Reshaping a minibinder for a Streptomyces AraC family regulator

The target was an AraC family transcriptional regulator from Streptomyces, possibly a single domain of it: RAGRQVGLSDRQFAAVRELIDARLSEPLSLEDLASAAGLGVSQFARRFKARVGCPPHRYLVRVRVEQAARLLRAGSMPIAQVAAACGFSHQEHLSRVVRAHFGTTPAALRREG

The starting design was a 63-residue minibinder: MRSFFDAIRDDDDAELLFAYAAGNGAPSDGRRARRILARYSPEDRRQFERSFDEFIREYLAAA

Computed backbone of the complex, before any changes:
């Protein structure tokens, strides 16, 4: 269908990536991500999906849960501290996302090493 | 299982509800998500709240 927006430019995407990397452990709103790209929220979400292939919060959650899995496999950091380091509001949220993404628990990921 | 996505009229709404359920966004995303939920019937809202884990799983699994 004609009229769909082009995806984020290289500079816009780089700015969003830099923000995510710099503030992974902190709350990041859709407004924060959009502002990094110089866009309103709705246009940002469309252009981000067009460039990246998934919505912004799905991408952010994926980045966070993959980092959490690395921390869980690599060491003995308490699961609550892993959640905080990766930007999940609570340990329960990390556990929900780990189960959804990996099909297992944080404890099981730790045992798998 | 597309029932949750079929009940959500807008992909942007689905993403904000996902962020809310996953505890991933800032407080302002949570406020926007609650405004979106107010547009659905009370029964649909209760279903989403009771089914957060399944909603997260389905949303992450969607291509």
């Amino acid at each position: 269908r004609a009229g769909r927006q082009v995806g984020l430019s290289d500079r816009q995407f780089a700015a969003v990536r830099e923000l995510i990397d710099a503030r992974l452990s902190e709350p990041l709103s859709l407004e924060d991500l959009a502002s990094a790209a110089g866009l309103g929220v709705s246009q940002f979400a469309r252009r981000f999906k067009a460039r990246v292939g998934c919505p912004p919060h799905r991408y952010l959650v994926r980045v966070r849960v993959e980092q959490a899995a690395r921390l869980l496999r690599a060491g003995s950091m308490p699961i609550a501290q892993v959640a905080a380091a990766c930007g999940f509001s609570h340990q329960e949220h990390l556990s929900r996302v780990v189960r959804a993404h990996f099909g297992t628990t944080p404890a099981a990921l730790r045992r798998e090493g | 299982m597309r029932s949750f996505f079929d009940a959500i009229r807008d992909d942007d709404d689905a993403e904000l509800l996902f962020a809310y359920a996953a505890g991933n966004g800032a407080p302002s995303d949570g406020r926007r998500a609650r405004r979106i939920l107010a547009r659905y019937s009370p029964e649909d809202r209760r279903q989403f709240e009771r089914s957060f884990d399944e909603f997260i799983r389905e949303y992450l699994a969607a291509a």

The target site was largely helical. It included L30, E31 and K49, the stretch from P56 to R64, and the stretch from H93 to H101, with loops contributing P27 to S29, P55, and G87 to S89. All structures and binding effects described here are computed estimates that only experiments could confirm. Each round altered the best design so far and was judged against it.

With G23→V in a binder loop, the target was predicted to be engaged worse than by the starting design. Neither version settled into a reliable placement on the target, so no contacts could explain the difference. Glycine stayed.

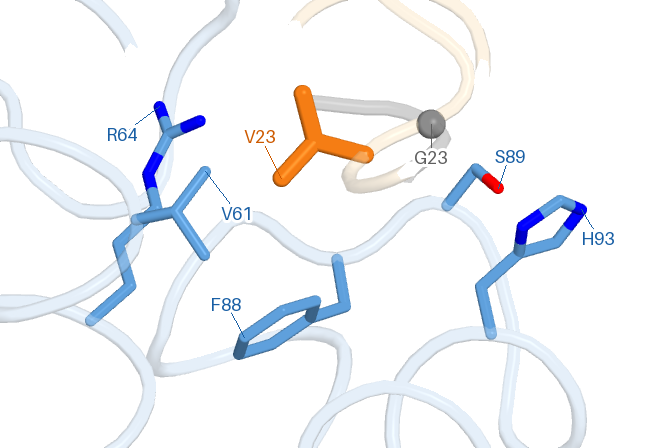
G23→V near target F88, S89 and H93, with the old side chain in gray, the new one in orange and target residues in blue. The close-ups each come from a single predicted structure, whose polar contacts are dashed; some don't hold up in repeat predictions, and the text doesn't count them.

Given E15→D/D53→E, the binder was expected to bind better, and it now took up a well-defined position. In its first helix, D15 lay against target P55 and H57 and hydrogen-bonded to the backbone of H57 and R58. Such bonds suit a carboxylate, which readily accepts them from backbone NH groups. In the third helix, E53 formed a salt bridge with target R99. This round could not divide the credit, and both substitutions were carried forward.

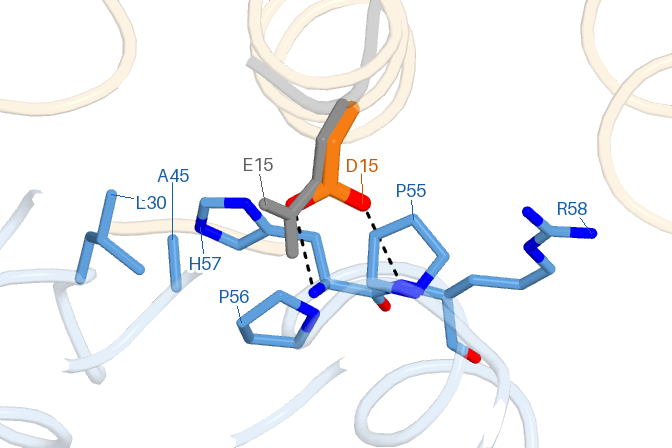
E15→D beside target P55, P56, H57 and R58.

What R32→T did, basically, was reduce predicted binding. From the binder's second helix, the arginine had brushed target L30, E31 and V41, whereas threonine made no lasting contact. Binder G23 gained a backbone hydrogen bond to target S89, but losing a long, positive side chain near the acidic E31 probably mattered more. R32 was retained.

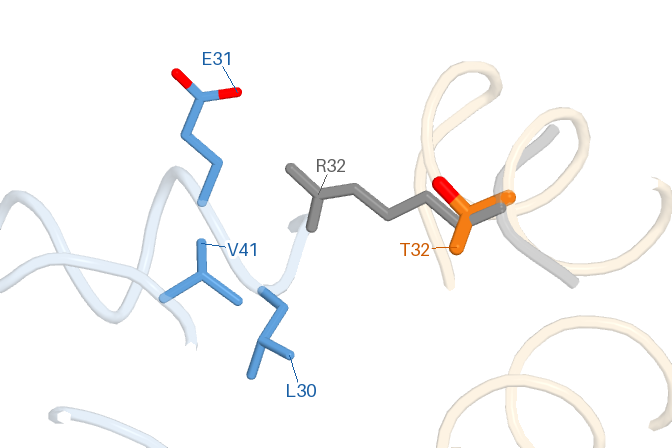
R32→T near target L30, E31 and V41.

Once F52→Q was made in the third helix, the modelled interaction was strengthened, and the substitution was kept. Phenylalanine had rested against target R96, which glutamine only grazed. Elsewhere, the binder's G23 backbone bonded to target S89, and its L60 backbone switched its hydrogen bond from target R62 to R58. A smaller, polar residue may have let the binder settle more comfortably, though the local contacts alone did not account for the gain.

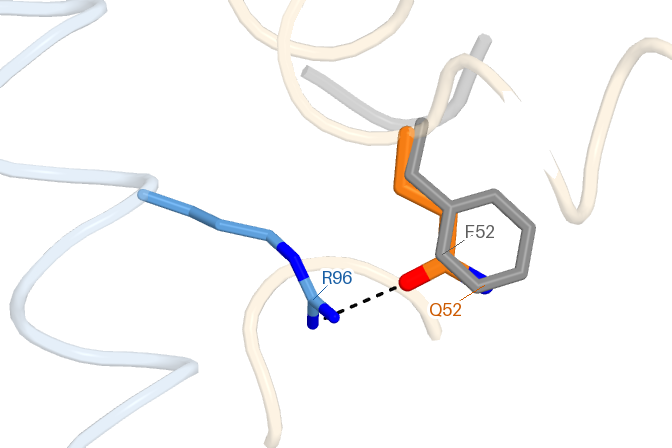
F52→Q next to target R96.

When A21→Q was introduced, the predicted complex was far weaker. The alanine, in the first helix, had lightly touched target H93 and R96, and with glutamine the binder could no longer be placed reliably. This position may need a small residue, although no specific clash was identified. Alanine stayed.

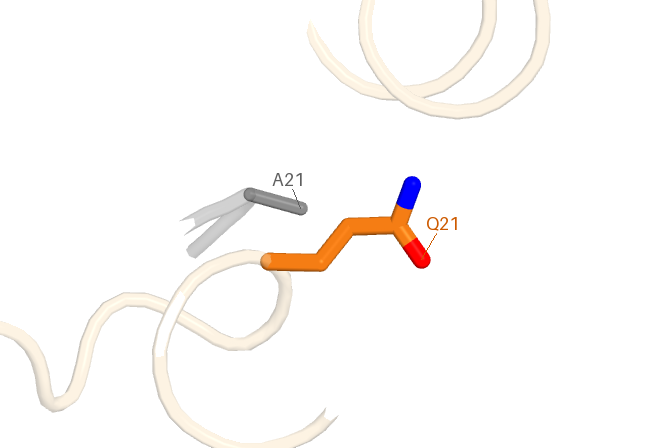
A21→Q laid onto the earlier design's pose, with no target residue close enough to be drawn.

With D15→N in place, the target was engaged far worse in the model, and the binder again had no dependable position. Asparagine is nearly the same size as aspartate but is neutral, with a hydrogen-bond donor in place of one acceptor. This suggested that the charged carboxylate was important for holding the backbone of target H57 and R58. D15 remained.

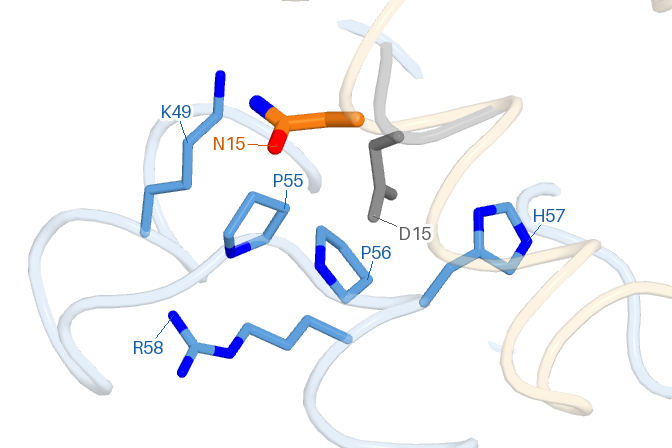
D15→N laid onto the earlier design's pose, beside target P55, H57 and R58.

Given F18→L in its first helix, the binder was predicted to bind better. Leucine gave up the ring's contact with target H57 but still lay against R58 and V61. Binder L60 also came to rest on target V61, and its backbone hydrogen bond returned from R58 to R62. The smaller hydrophobic side chain plausibly let the two helices close around V61. L18 was adopted.

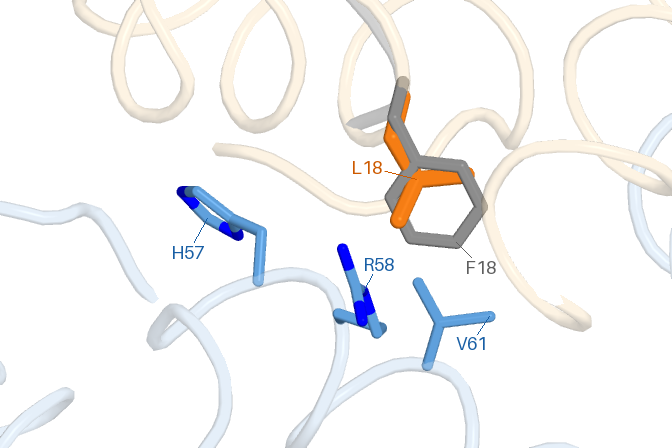
F18→L against target H57, R58 and V61.

The effect of D11→N/L18→I was to reduce computed binding sharply. Binder D11 had formed a salt bridge with target R58, while the neutral asparagine found no steady partner. Isoleucine, which branches closer to the backbone than leucine, touched target H57 instead of R58 and V61. Either loss could have been responsible, and neither substitution was kept.

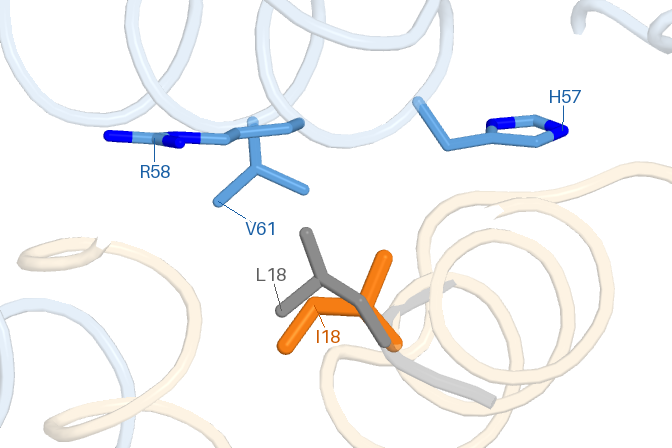
L18→I near target H57, R58 and V61.

Once D15→T was made, the predicted interaction was badly undermined. Threonine still sat against target P55 and H57 but made neither of the hydrogen bonds to the H57 and R58 backbone. Binder D12 also lost its salt bridge with target K49, and a regained bond from the binder's L60 backbone to target R58 did not compensate. Filling the space was apparently not enough, so D15 stayed.

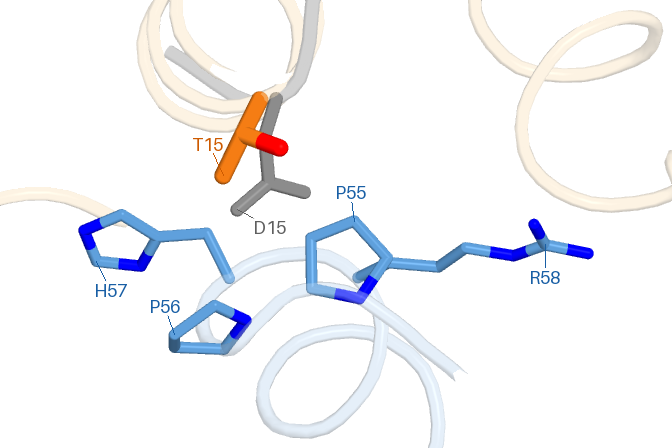
D15→T beside target P55, H57 and R58.

When N24→T was introduced in the loop after the first helix, the modelled complex was tighter. Asparagine had touched target V61 and R64 and hydrogen-bonded to R64 through both side chain and backbone. Threonine gave up those bonds and nestled against target R64 and F88. Its compact shape and methyl group may suit that aromatic neighbor, and a hydrogen bond can be worth little when water could supply it just as well. T24 was carried forward.

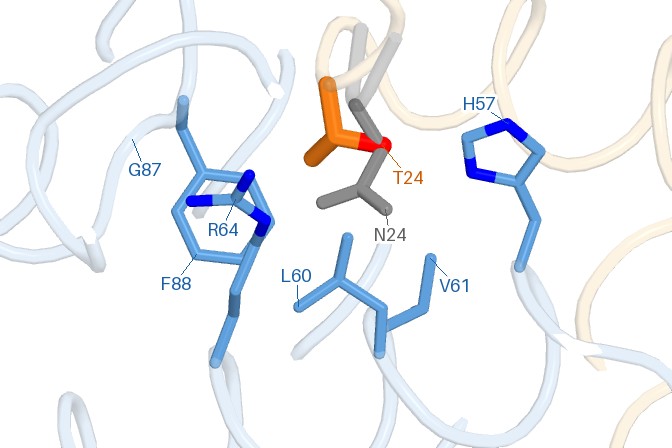
N24→T among target V61, R64 and F88.

With D15→W/L18→F in place, predicted engagement was far worse than for the best design so far. Tryptophan touched only target H57, without the backbone hydrogen bonds, and phenylalanine touched only V61. Binder D12, A19 and A22 lost their contacts with target K49, H57 and V61, respectively, although Q52 drew closer to target R96. The two bulky rings probably pushed the first helix out of place, but their effects could not be separated. Both were discarded.

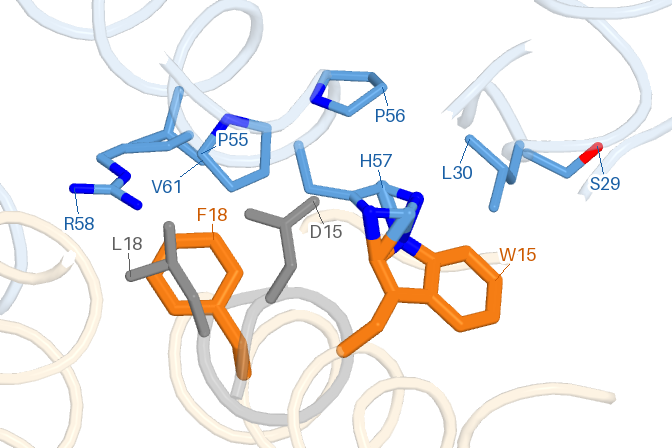
D15→W/L18→F facing target P55, H57, R58 and V61.

Given A26→R in the same loop as T24, the binder was expected to bind worse. Alanine had lain against target S29. Arginine added contact with target P27 and a salt bridge with target D32, but it also approached the like-charged target R23. Binder E53 gained contact with target A100, while binder S28 lost its hydrogen bond to target E31, and binder D29 lost its bonds to target H57 and the L30 backbone. The larger residue seemed to cost its neighbors more than it gained, and A26 stayed.

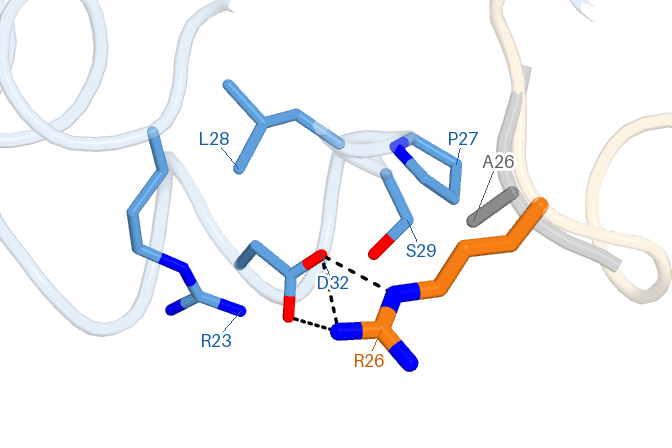
A26→R near target R23, P27, S29 and D32.

What T24→Q/E53→D did was greatly reduce predicted binding. Glutamine behaved much like the earlier asparagine, touching target V61 and hydrogen-bonding to R64 while leaving F88. Aspartate formed salt bridges with both target R96 and R99 but no longer lay against R99. Binder A22 lost contact with target V61, as did binder L60 with target H101. The added polar bonds apparently did not repay the lost packing, though neither substitution could be blamed alone. The pair was dropped.

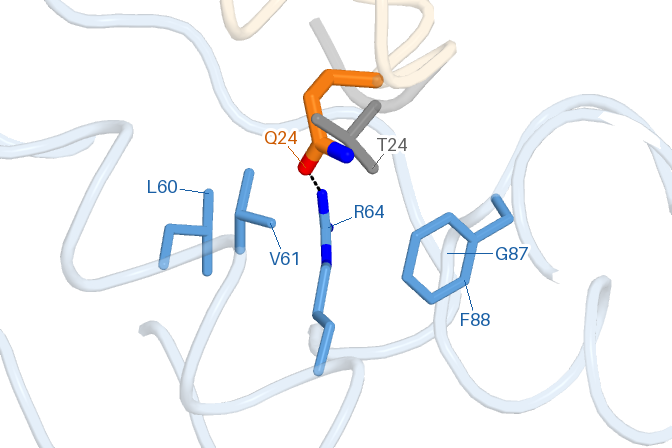
T24→Q near target V61, R64 and F88.

Once A63→P was made at the binder's C-terminus, the modelled interaction was essentially preserved. Alanine had only skimmed target R58. The proline's backbone hydrogen-bonded to that residue, and the backbone of binder A62 bonded to target R62. Bonds at a mobile chain end may add little, and the best design so far kept A63.

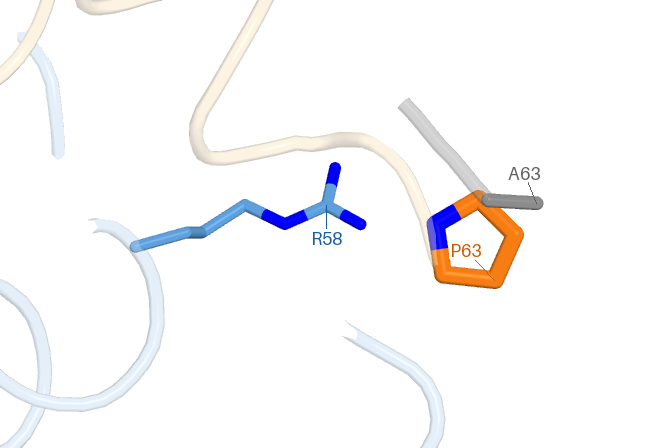
A63→P next to target R58.

When G25→A/R32→K was introduced, the predicted complex was tighter. Binder A25 grazed target P27 just as glycine had, and K32 maintained the salt bridge that R32 had by then formed with target E31. The one new contact was between binder A26 and target P27. Alanine may have stiffened the loop, or lysine may have fitted better, but the contacts did not distinguish these explanations. Both were carried forward.

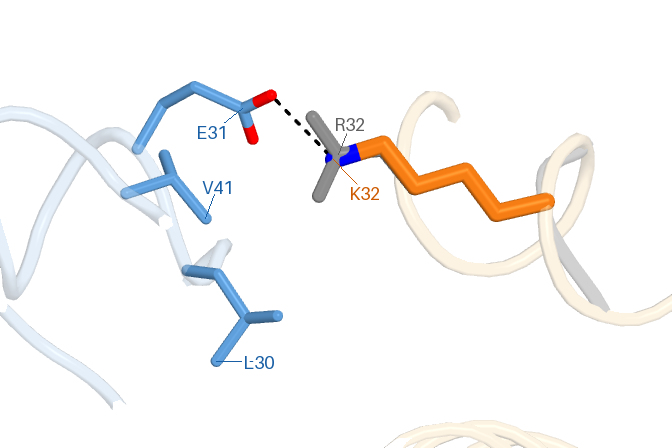
R32→K near target L30, E31 and V41.

With A26→V in place, the target was engaged worse in the prediction. Valine added target L28 to the P27 and S29 contacts that alanine made. However, binder D29 lost its contact with target S29 and its hydrogen bonds to target H57 and the L30 backbone. Arginine had broken the same bonds, which suggested that bulk at position 26 displaces D29 regardless of charge. A26 was retained.

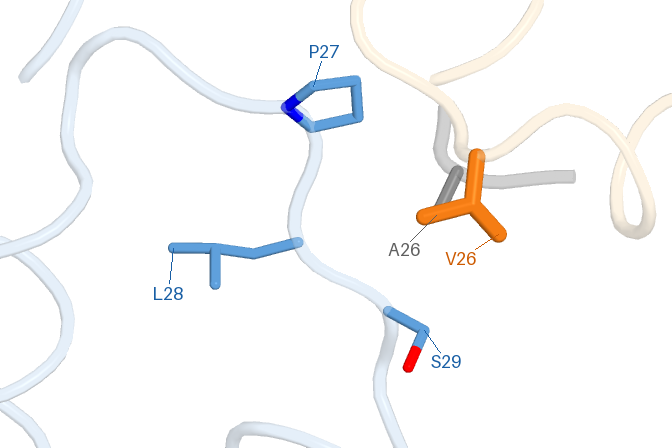
A26→V against target P27, L28 and S29.

Given D15→E, which restored the starting residue, the binder was predicted to bind worse. Glutamate kept the hydrogen bonds to the backbone of target H57 and R58 and added contact with P56, while binder E53 reached target A100. Yet the salt bridge between binder D12 and target K49 disappeared. The extra methylene probably shifted the helix, implying that length mattered as well as charge and that E15→D had contributed to the earlier paired gain. D15 stayed.

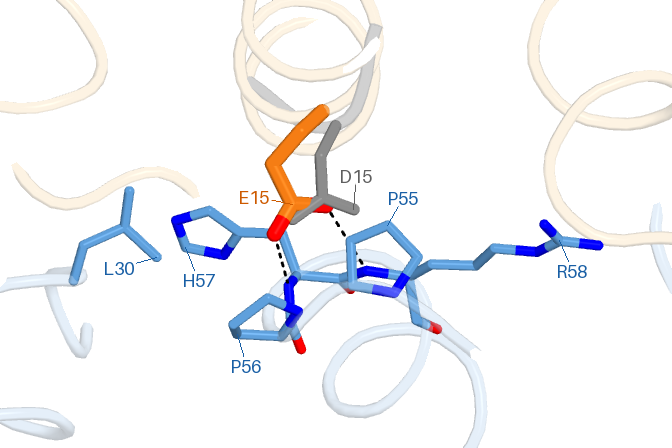
D15→E beside target P55, P56, H57 and R58.

What D15→T did, when tried again on this later design, was cut predicted binding sharply. As before, threonine touched target P55 and H57 without bonding to the backbone, and binder D12 lost target K49. The intervening changes had evidently not reduced the reliance on aspartate, which was kept.

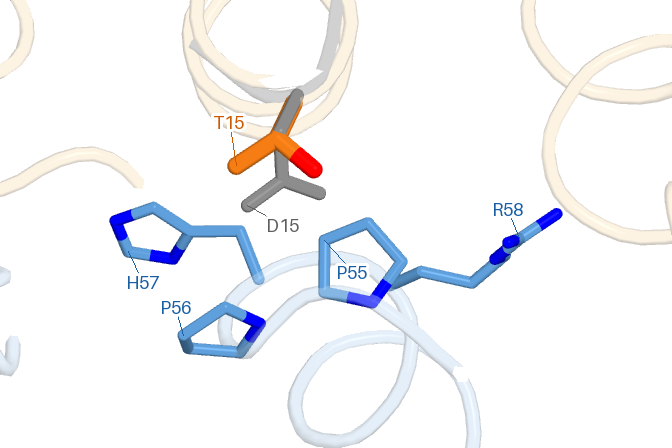
D15→T in the later design, beside target P55, H57 and R58.

The best design overall carried E15→D/F18→L/N24→T/G25→A/R32→K/F52→Q/D53→E. It had a confidently modelled interface and was predicted to bind far better than the starting design.

Its sequence was: MRSFFDAIRDDDDADLLLAYAAGTAAPSDGRKARRILARYSPEDRRQFERSQEEFIREYLAAA

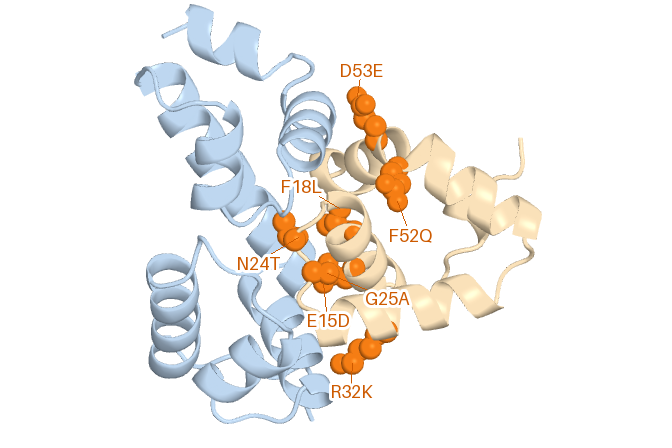
The whole final complex, with the target in pale blue, the binder in pale orange and the side chains that differ from the start as orange spheres.

The predictions favored, above all, aspartate at binder position 15, where a short carboxylate could hydrogen-bond to the backbone of target H57 and R58. Neutral replacements fared far worse, and even glutamate fell short. Nearby, binder D11 and D12 both paired with target K49 in the final model. Hydrophobic contact centered on target V61, which was covered by binder L18, A22 and L60. Leucine was preferred to phenylalanine at position 18, and alanine to glutamine at 21.

In the binder's loop, the predictions favored small residues: glycine at 23, with its backbone bonded to target S89, threonine at 24 against target R64 and F88, and alanine at 26, which left D29 free to bond to target L30 and H57. They also favored a long, positive side chain at 32 facing target E31, with the final lysine arriving together with A25. On the third helix, the preferred design had glutamine at 52 hydrogen-bonding to target R96, an acid at 53 pairing with R99, and I56 against R96 and A100.

The changes to avoid, by these predictions, were removing the carboxylate at 15, shortening and neutralizing 32, and enlarging the small residues at 21, 23 and 26. An added contact was a poor guide by itself, since several came at the expense of interactions made by neighboring residues.